Interviewer: The target is a YdhG-like domain-containing protein from bacteria. Its sequence: MAELQTKPTDAKVTDFLAAIADEQQRADAQVIVELMREVTKAEAQMWGPSIVGFGSCHYVYESGREGDWFLTGFSPRARNLTLYIMPGFEDYAELLGRLGKHKTGKSCLYINRLADVDLKVLRTLVKKSAAHIKRKYKPSSPGAAKGVAKQPVVKKPAAKKAAVKKAAAKKKPAARKKSASRV
The starting binder, a minibinder that serves as the first reference: GAEAFAAAMFREAQEQGPEAMFFFLLYDIYDYETGGGEFDAEAFYRFLRREVAPQQLRRYAEILRDMIAHLRREDPDSPFIPQLEALYRLLRR

Predicted structure:
Amino acid sequence: MAELQTKPTDAKVTDFLAAIADEQQRADAQVIVELMREVTKAEAQMWGPSIVGFGSCHYVYESGREGDWFLTGFSPRARNLTLYIMPGFEDYAELLGRLGKHKTGKSCLYINRLADVDLKVLRTLVKKSAAHIKRKYKPSSPGAAKGVAKQPVVKKPAAKKAAVKKAAAKKKPAARKKSASRV
Amino acid sequence: GAEAFAAAMFREAQEQGPEAMFFFLLYDIYDYETGGGEFDAEAFYRFLRREVAPQQLRRYAEILRDMIAHLRREDPDSPFIPQLEALYRLLRR
């Protein structure tokens, strides 16, 4: 089969970083590489033309197809550094509140310059994110296939609506019946 | 709306696996760089054509087909199915 962008490529990370025109962004990118390498204990690899990824896990799709992806990574973009926080940000509100200047999508953290953020907070965020993914997907040996079972994630939003109704029904409808209470 | 679509795509990608996650990362970046708004399949297709090789676009069409099939089984009334199908038709051109 043709090579997929979701696999590590032969492109050298060093050449990609050296090609970053903006000196500040290039320096910031090298700091991020060191941070992510230390946190993940993995060397940087190119994942497609513009993504520097760290670590990998293996997954088997419902269709029987297989694929790989990284634990975390980043891409220098024209106006920001985009960091990939794969679990998203639901559990990290406190860390984001202490981080400094940033924007978020669903799984992307956007930072204009590293000088705008607290690097200790950023390190903690990346570390927690990578650990979350490692627990969800066990690290694979070469050739070992390990996937997360296909789960009906889409049904959980509908269950939220049902859960709200069930929670209302679970309200303490039994007022304290004090048959022993004094009149 | 646009936030609800992105959230649904994120959850679906997390369930489907790494190629779907990489596809979603490209959408997340696109959405951020264009300032958000309603999903525009034609505009996102043009973004993908700039960011990935033609061979990868064909792979994304296959992945998207499987994602749509999964969504139809789990939430057949999802308002996002027509939007994903519009993108699928563009990708397989």
């Amino acid at each position: 089969m043709a090579e997929l962008q979701t696999k590590p490529t032969d492109a050298k990370v060093t050449d990609f970083l050296a090609a970053i025109a903006d000196e500040q962004q290039r320096a910031d990118a090298q700091v991020i590489v060191e941070l992510m390498r230390e946190v993940t204990k993995a060397e940087a690899q190119m994942w497609g033309p513009s993504i520097v990824g760290f670590g990998s896990c293996h997954y088997v799709y419902e269709s029987g197809r297989e694929g790989d992806w990284f634990l975390t990574g980043f891409s220098p973009r024209a106006r920001n550094l985009t960091l990939y926080i794969m679990p998203g940000f639901e559990d990290y509100a406190e860390l984001l509140g202490r981080l400094g200047k940033h924007k978020t999508g669903k799984s992307c953290l956007y930072i204009n310059r590293l000088a705008d953020v607290d690097l200790k907070v950023l390190r903690t965020l990346v570390k927690k994110s990578a650990a979350h993914i490692k627990r969800k997907y066990k690290p694979s040996s070469p050739g070992a296939a390990k996937g997360v079972a296909k789960q009906p994630v889409v049904k959980k939003p509908a269950a939220k609506k049902a859960a709200v109704k069930k929670a209302a029904a679970k309200k303490k409808p039994a007022a304290r019946k004090k048959s022993a209470s004094r009149v | 709306g646009a936030e609800a679509f992105a959230a649904a795509m994120f959850r679906e990608a997390q369930e489907q696996g790494p190629e779907a996650m990489f596809f979603f990362l490209l959408y997340d970046i696109y959405d951020y760089e264009t300032g958000g708004g309603e999903f525009d399949a034609e505009a996102f297709y043009r973004f993908l054509r700039r960011e990935v090789a033609p061979q990868q676009l064909r792979r994304y069409a296959e992945i998207l087909r499987d994602m749509i099939a999964h969504l139809r089984r789990e939430d057949p009334d999802s308002p996002f199915i027509p939007q994903l199908e519009a993108l699928y038709r563009l990708l397989r051109r």
Every structure and outcome discussed here is a model's prediction, not a laboratory measurement. The first variant combines E3K, in the binder's helix 1, with V52E, in a loop. If both went into the binder, would the predicted complex be more or less stable?

Designer: About equally stable, by prediction, so the reference stays as it is. Binder E3 forms a salt bridge with target K106, and K3 loses it. V52 rests against target Q5, while E52 has no lasting contact. The pose also shifts. Lysine at position 3 puts like charge near K106, yet the pair costs little overall, which suggests that neither original contact is critical.

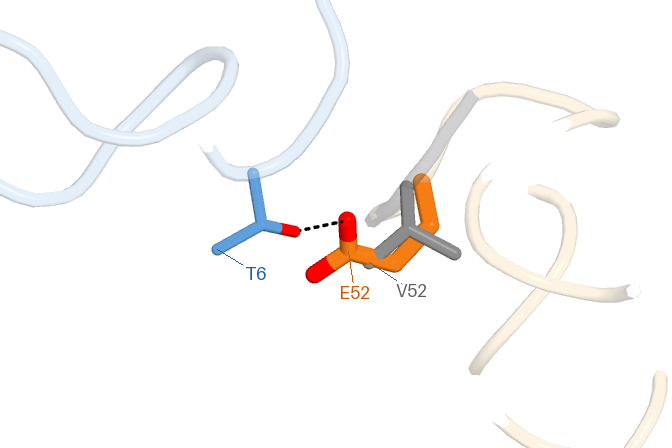
V52E, with the old side chain in gray, the new one in orange and target residue T6 in blue. The close-ups each come from a single predicted structure, whose polar contacts are dashed; only those that persist from model to model count as bonds in the text.

Interviewer: Now E33W in helix 2, together with I63D in helix 4. Is this variant predicted to bind less well than the reference?

Designer: Yes, far less well, and the reference is unchanged. E33 makes a salt bridge with target R77, and I63 only grazes target R65. The model gives no dependable pose for the variant, so its new contacts can't be read. A likely factor is that tryptophan, being uncharged, cannot replace glutamate's charge pairing with R77, but the two substitutions can't be separated.

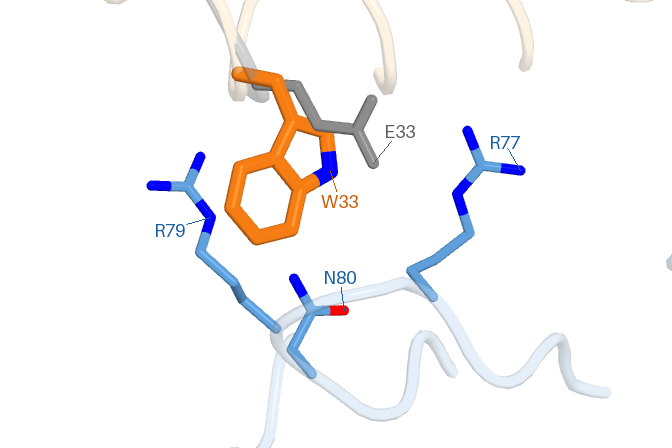
E33W, shown with target residues R77, R79 and N80.

Interviewer: The next variant carries F22A in helix 2 and R73N in helix 4. Does it represent a predicted improvement in binding?

Designer: No; predicted binding is neither better nor worse, and the reference stands. F22 lies against target Q5 and I51, whereas the much smaller A22 touches target W69 instead. R73 has a salt bridge with target E62 that N73 lacks. Binder P18 picks up a contact with target C57, which may offset part of the loss. As a pair, at least, these changes appear tolerable.

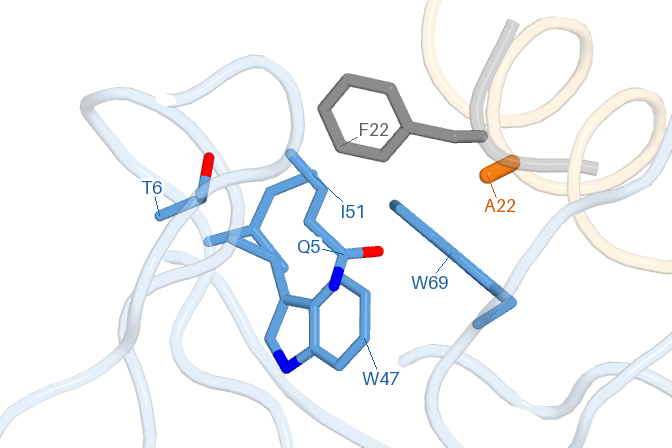
F22A, shown with target residues Q5, T6, W47, I51 and W69.

Interviewer: What about P18V, in helix 2, with Q56R, in helix 4? Would the modelled complex be more or less stable?

Designer: Much less stable, according to the prediction, so neither substitution is carried forward. In the reference, P18 sits against the aromatic target residues Y59 and W69, and the Q56 side chain hydrogen-bonds to the backbone of target Q5. No trustworthy pose emerges for the variant, so the contacts can't show which substitution does the damage, or how.

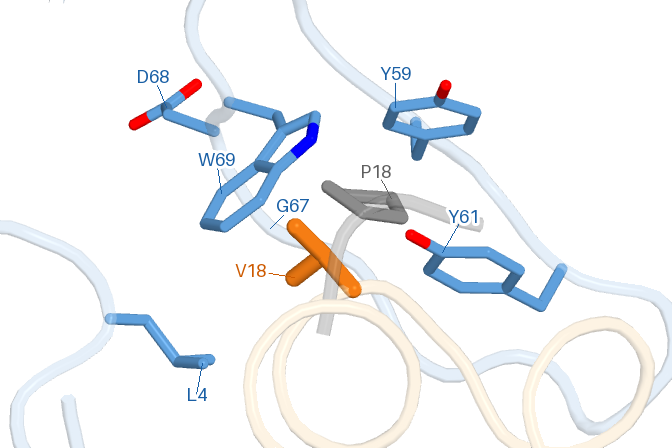
P18V, shown with target residues L4, Y59, Y61, G67, D68 and W69.

Interviewer: Moving to helix 1, A7P and F10L go in together. Is the variant expected to bind less well than the reference?

Designer: Yes, less well, and the reference holds. F10 covers target G88, K106 and S107; L10 only brushes K106 and S107. P7 gains contact with K106, where A7 had almost none. The smaller, non-aromatic leucine probably covers less of the target, though proline can also disturb a helix, so the blame may be shared.

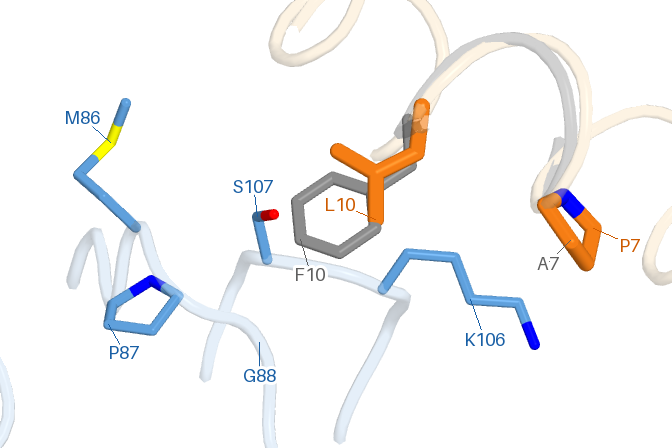
F10L and A7P, shown with target residues M86, P87, G88, K106 and S107.

Interviewer: L25Q changes one residue in helix 2. Does it represent a predicted improvement?

Designer: Yes, an improvement, and L25Q becomes part of the new reference. L25 packs against target F70, Y84, M86 and S107. Q25 gives up F70 and M86 but keeps Y84 and S107 and reaches C108. Its side chain also hydrogen-bonds to both the backbone and the side chain of S107. The likely gain is that a polar side chain can satisfy polar groups that leucine cannot. The pose shifts as well, so some of the benefit may arise elsewhere.

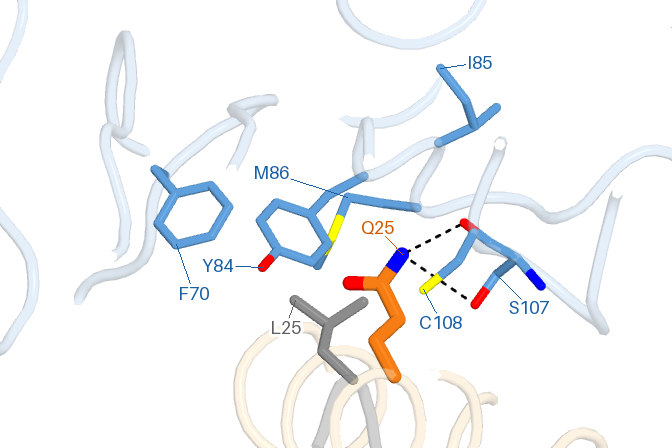
L25Q, shown with target residues F70, Y84, I85, M86, S107 and C108.

Interviewer: With Q25 in place, F10Y revisits helix 1. Would the predicted complex be more or less stable?

Designer: About equally stable, so F10 remains in the reference. Against this reference, F10 touches target P87, G88, K106 and S107, while Y10 keeps only K106 and S107. Tyrosine retains the aromatic ring, which may be why the lost contacts cost so little.

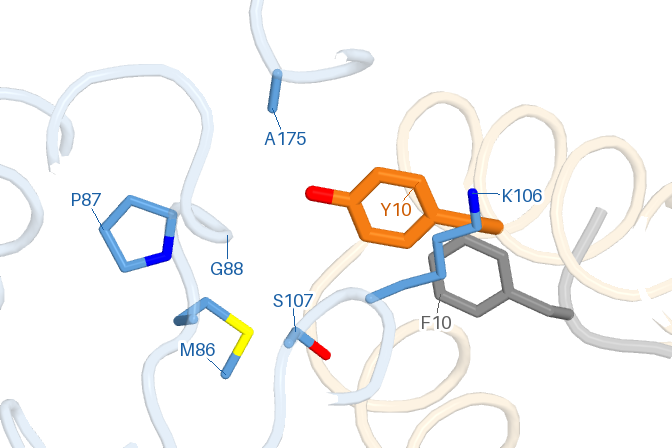
F10Y, shown with target residues M86, P87, G88, K106, S107 and A175.

Interviewer: Next come A8M in helix 1 and A86D in helix 5. Is this variant predicted to bind less well than the reference?

Designer: No, it is predicted to bind better, and both substitutions enter the new reference. Neither position has a lasting target contact before or after. The one gain listed at the interface is a hydrogen bond from the backbone of binder A20 to target Y61. The contacts don't really explain the improvement, and the two substitutions can't be ranked against each other.

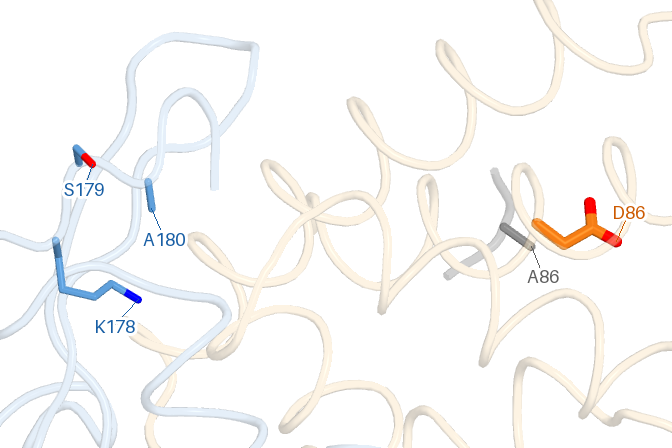
A86D, shown with target residues K178, S179 and A180.

Interviewer: Q14K adds a positive charge in helix 1. Is it a predicted improvement in binding?

Designer: No; predicted binding is neither better nor worse, so Q14 stays. Both Q14 and K14 lie at the fringe, just grazing target P87, K136 and Y137. The A20 backbone hydrogen bond to Y61 disappears without visible cost. A side chain with so little contact probably has little influence here.

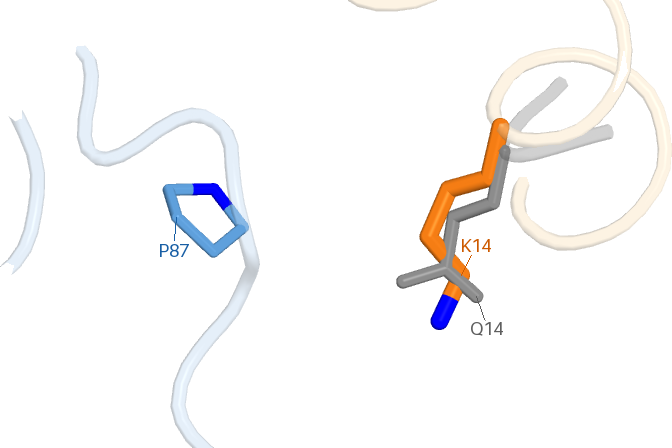
Q14K, shown with target residue P87.

Interviewer: D28E lengthens an acidic side chain in helix 2, and L90A trims one in helix 5. Would the modelled complex be more or less stable?

Designer: More stable, by prediction, and both substitutions join the reference. D28 already contacts target G105, K106 and C108, and its side chain hydrogen-bonds to the backbone of K106, S107 and C108. E28 keeps all of that and adds a hydrogen bond to the S107 side chain, plausibly thanks to its extra length. Position 90 never touches the target. The pose shifts too: binder Q16 now hydrogen-bonds to target R65, and binder R59 to the backbone of target E66. L90A's share remains unknown.

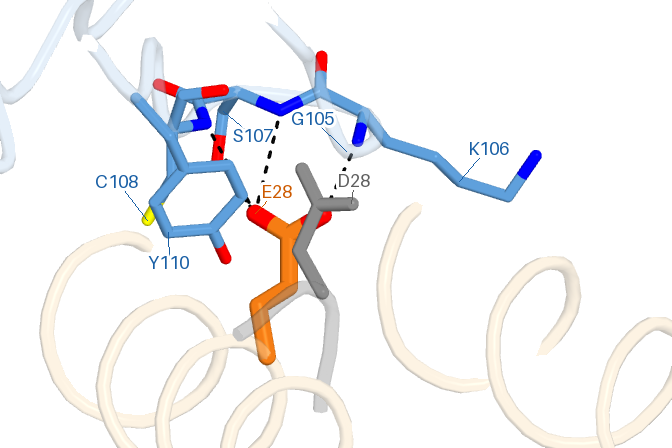
D28E, shown with target residues G105, K106, S107, C108 and Y110.

Interviewer: Q16R in helix 1 is paired with Q55I in helix 4. Does the model expect weaker binding than the reference?

Designer: Yes, weaker, and the reference is kept. Q16 packs on target Y61 and hydrogen-bonds to target R65; R16 barely meets Y61 and loses the bond. I55 gains contact with target L4. Arginine probably suits this spot poorly because it brings a second positive charge towards R65, though Q55I could contribute to the loss.

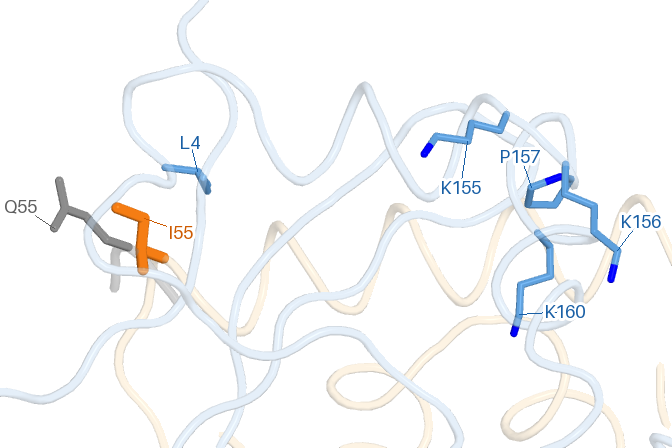
Q55I, shown with target residues L4, K155, K156, P157 and K160.

Interviewer: Q25Y now alters the glutamine in helix 2, alongside R59L in helix 4. Is that a predicted improvement?

Designer: No, a large regression, and the reference is untouched. Y25 still packs on target Y84 but loses S107 and C108, including both hydrogen bonds to S107. L59 loses R59's hydrogen bonds to target Y59 and to the backbone of E66. Two polar anchoring points vanish together, a plausible reason for the size of the drop, but their shares can't be told apart.

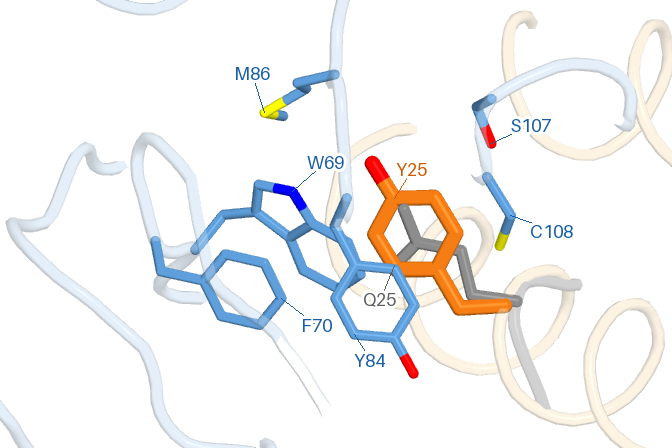
Q25Y, shown with target residues W69, F70, Y84, M86, S107 and C108.

Interviewer: Consider A7E in helix 1 with Y32F in helix 2. Would the predicted complex be more or less stable?

Designer: Less stable, so the reference carries on unchanged. That happens even though E7 gains a salt bridge with target K106. F32 still packs on target K103 and Y110, as Y32 does, but lacks tyrosine's hydroxyl. Elsewhere, R59 loses its hydrogen bond to the backbone of E66, and Q16 and D66 lose contact with Y61. The shifted pose may cost more than the new salt bridge returns.

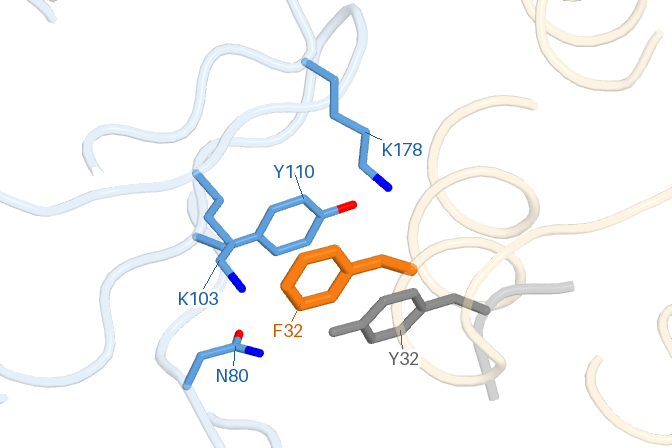
Y32F, shown with target residues N80, K103, Y110 and K178.

Interviewer: F47E replaces an aromatic residue with an acidic one in helix 3. Is the variant predicted to bind less well than the reference?

Designer: Yes, far less well, and F47 stays. F47 only skims target R77, and E47 has no steady contact at all, so direct contacts don't explain so large a loss. The pose shifts, and Q16 and R59 lose contacts with R65. One possibility is that F47 supports the binder's own fold, where a charge would be unwelcome.

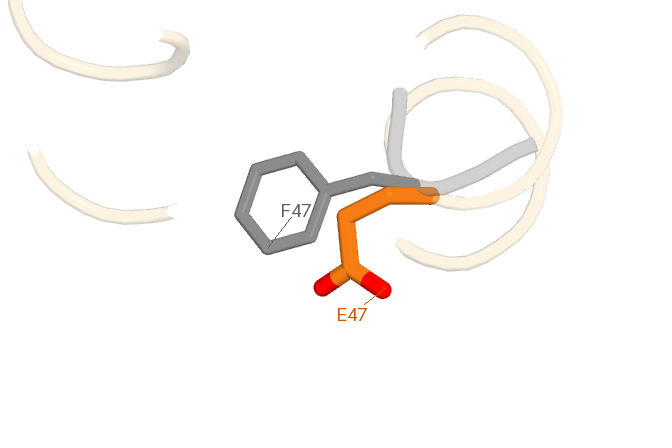
F47E in the binder, with no target residue close enough to be drawn.

Interviewer: Q25S returns to position 25 in helix 2, on its own. Does it represent a predicted improvement?

Designer: No, a regression, and Q25 is retained. S25 keeps contact with target Y84 and a hydrogen bond to the S107 side chain, but loses C108 and the bond to the S107 backbone. Serine is polar but shorter, so it probably cannot cover the same ground as glutamine.

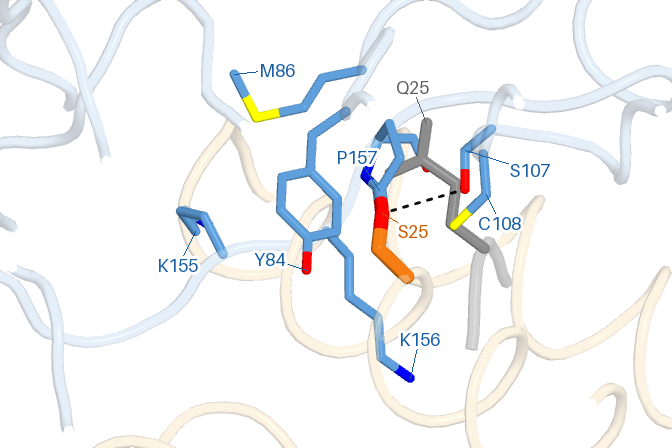
Q25S, shown with target residues Y84, M86, S107, C108, K155, K156 and P157.

Interviewer: Which design is the overall best, then?

Designer: The reference carrying L25Q, A8M, A86D, D28E and L90A. It is predicted to bind far better than the starting design, though whether it really binds is unknown. Its sequence: GAEAFAAMMFREAQEQGPEAMFFFQLYEIYDYETGGGEFDAEAFYRFLRREVAPQQLRRYAEILRDMIAHLRREDPDSPFIPQLEDLYRALRR

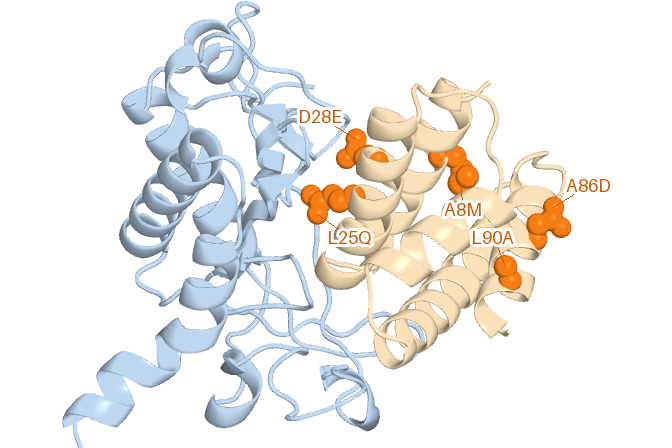
The whole final complex, with the target in pale blue, the binder in pale orange and the side chains that differ from the start as orange spheres.

Interviewer: What does this target want from a binder?

Designer: The predictions favor a helix 2 that meets the target's 105–108 stretch with polar and acidic side chains. Position 25 gives the clearest lesson: glutamine outranks leucine and serine, each compared singly, and tyrosine fares badly alongside R59L. Position 28 favors an acid, with glutamate ahead of aspartate, subject to the doubt over L90A.

Around that centre, an aromatic residue suits position 10: phenylalanine and tyrosine rank alike, while leucine does worse together with A7P. An acid at 33 faces R77, and P18 meets Y59 and W69; replacing either, in company, goes with a severe predicted loss. Near R65, keeping Q16 and R59 looks prudent, and extra positive charge at 16 looks risky. Positions 3, 14, 22, 52 and 73 seem more forgiving in the combinations tried.

Avoid trading Q25 for something shorter or bulkier, and avoid judging a residue by target contact alone. F47 hardly touches the target, yet putting a charge there is among the most damaging changes predicted, while a new salt bridge at position 7 doesn't rescue its variant.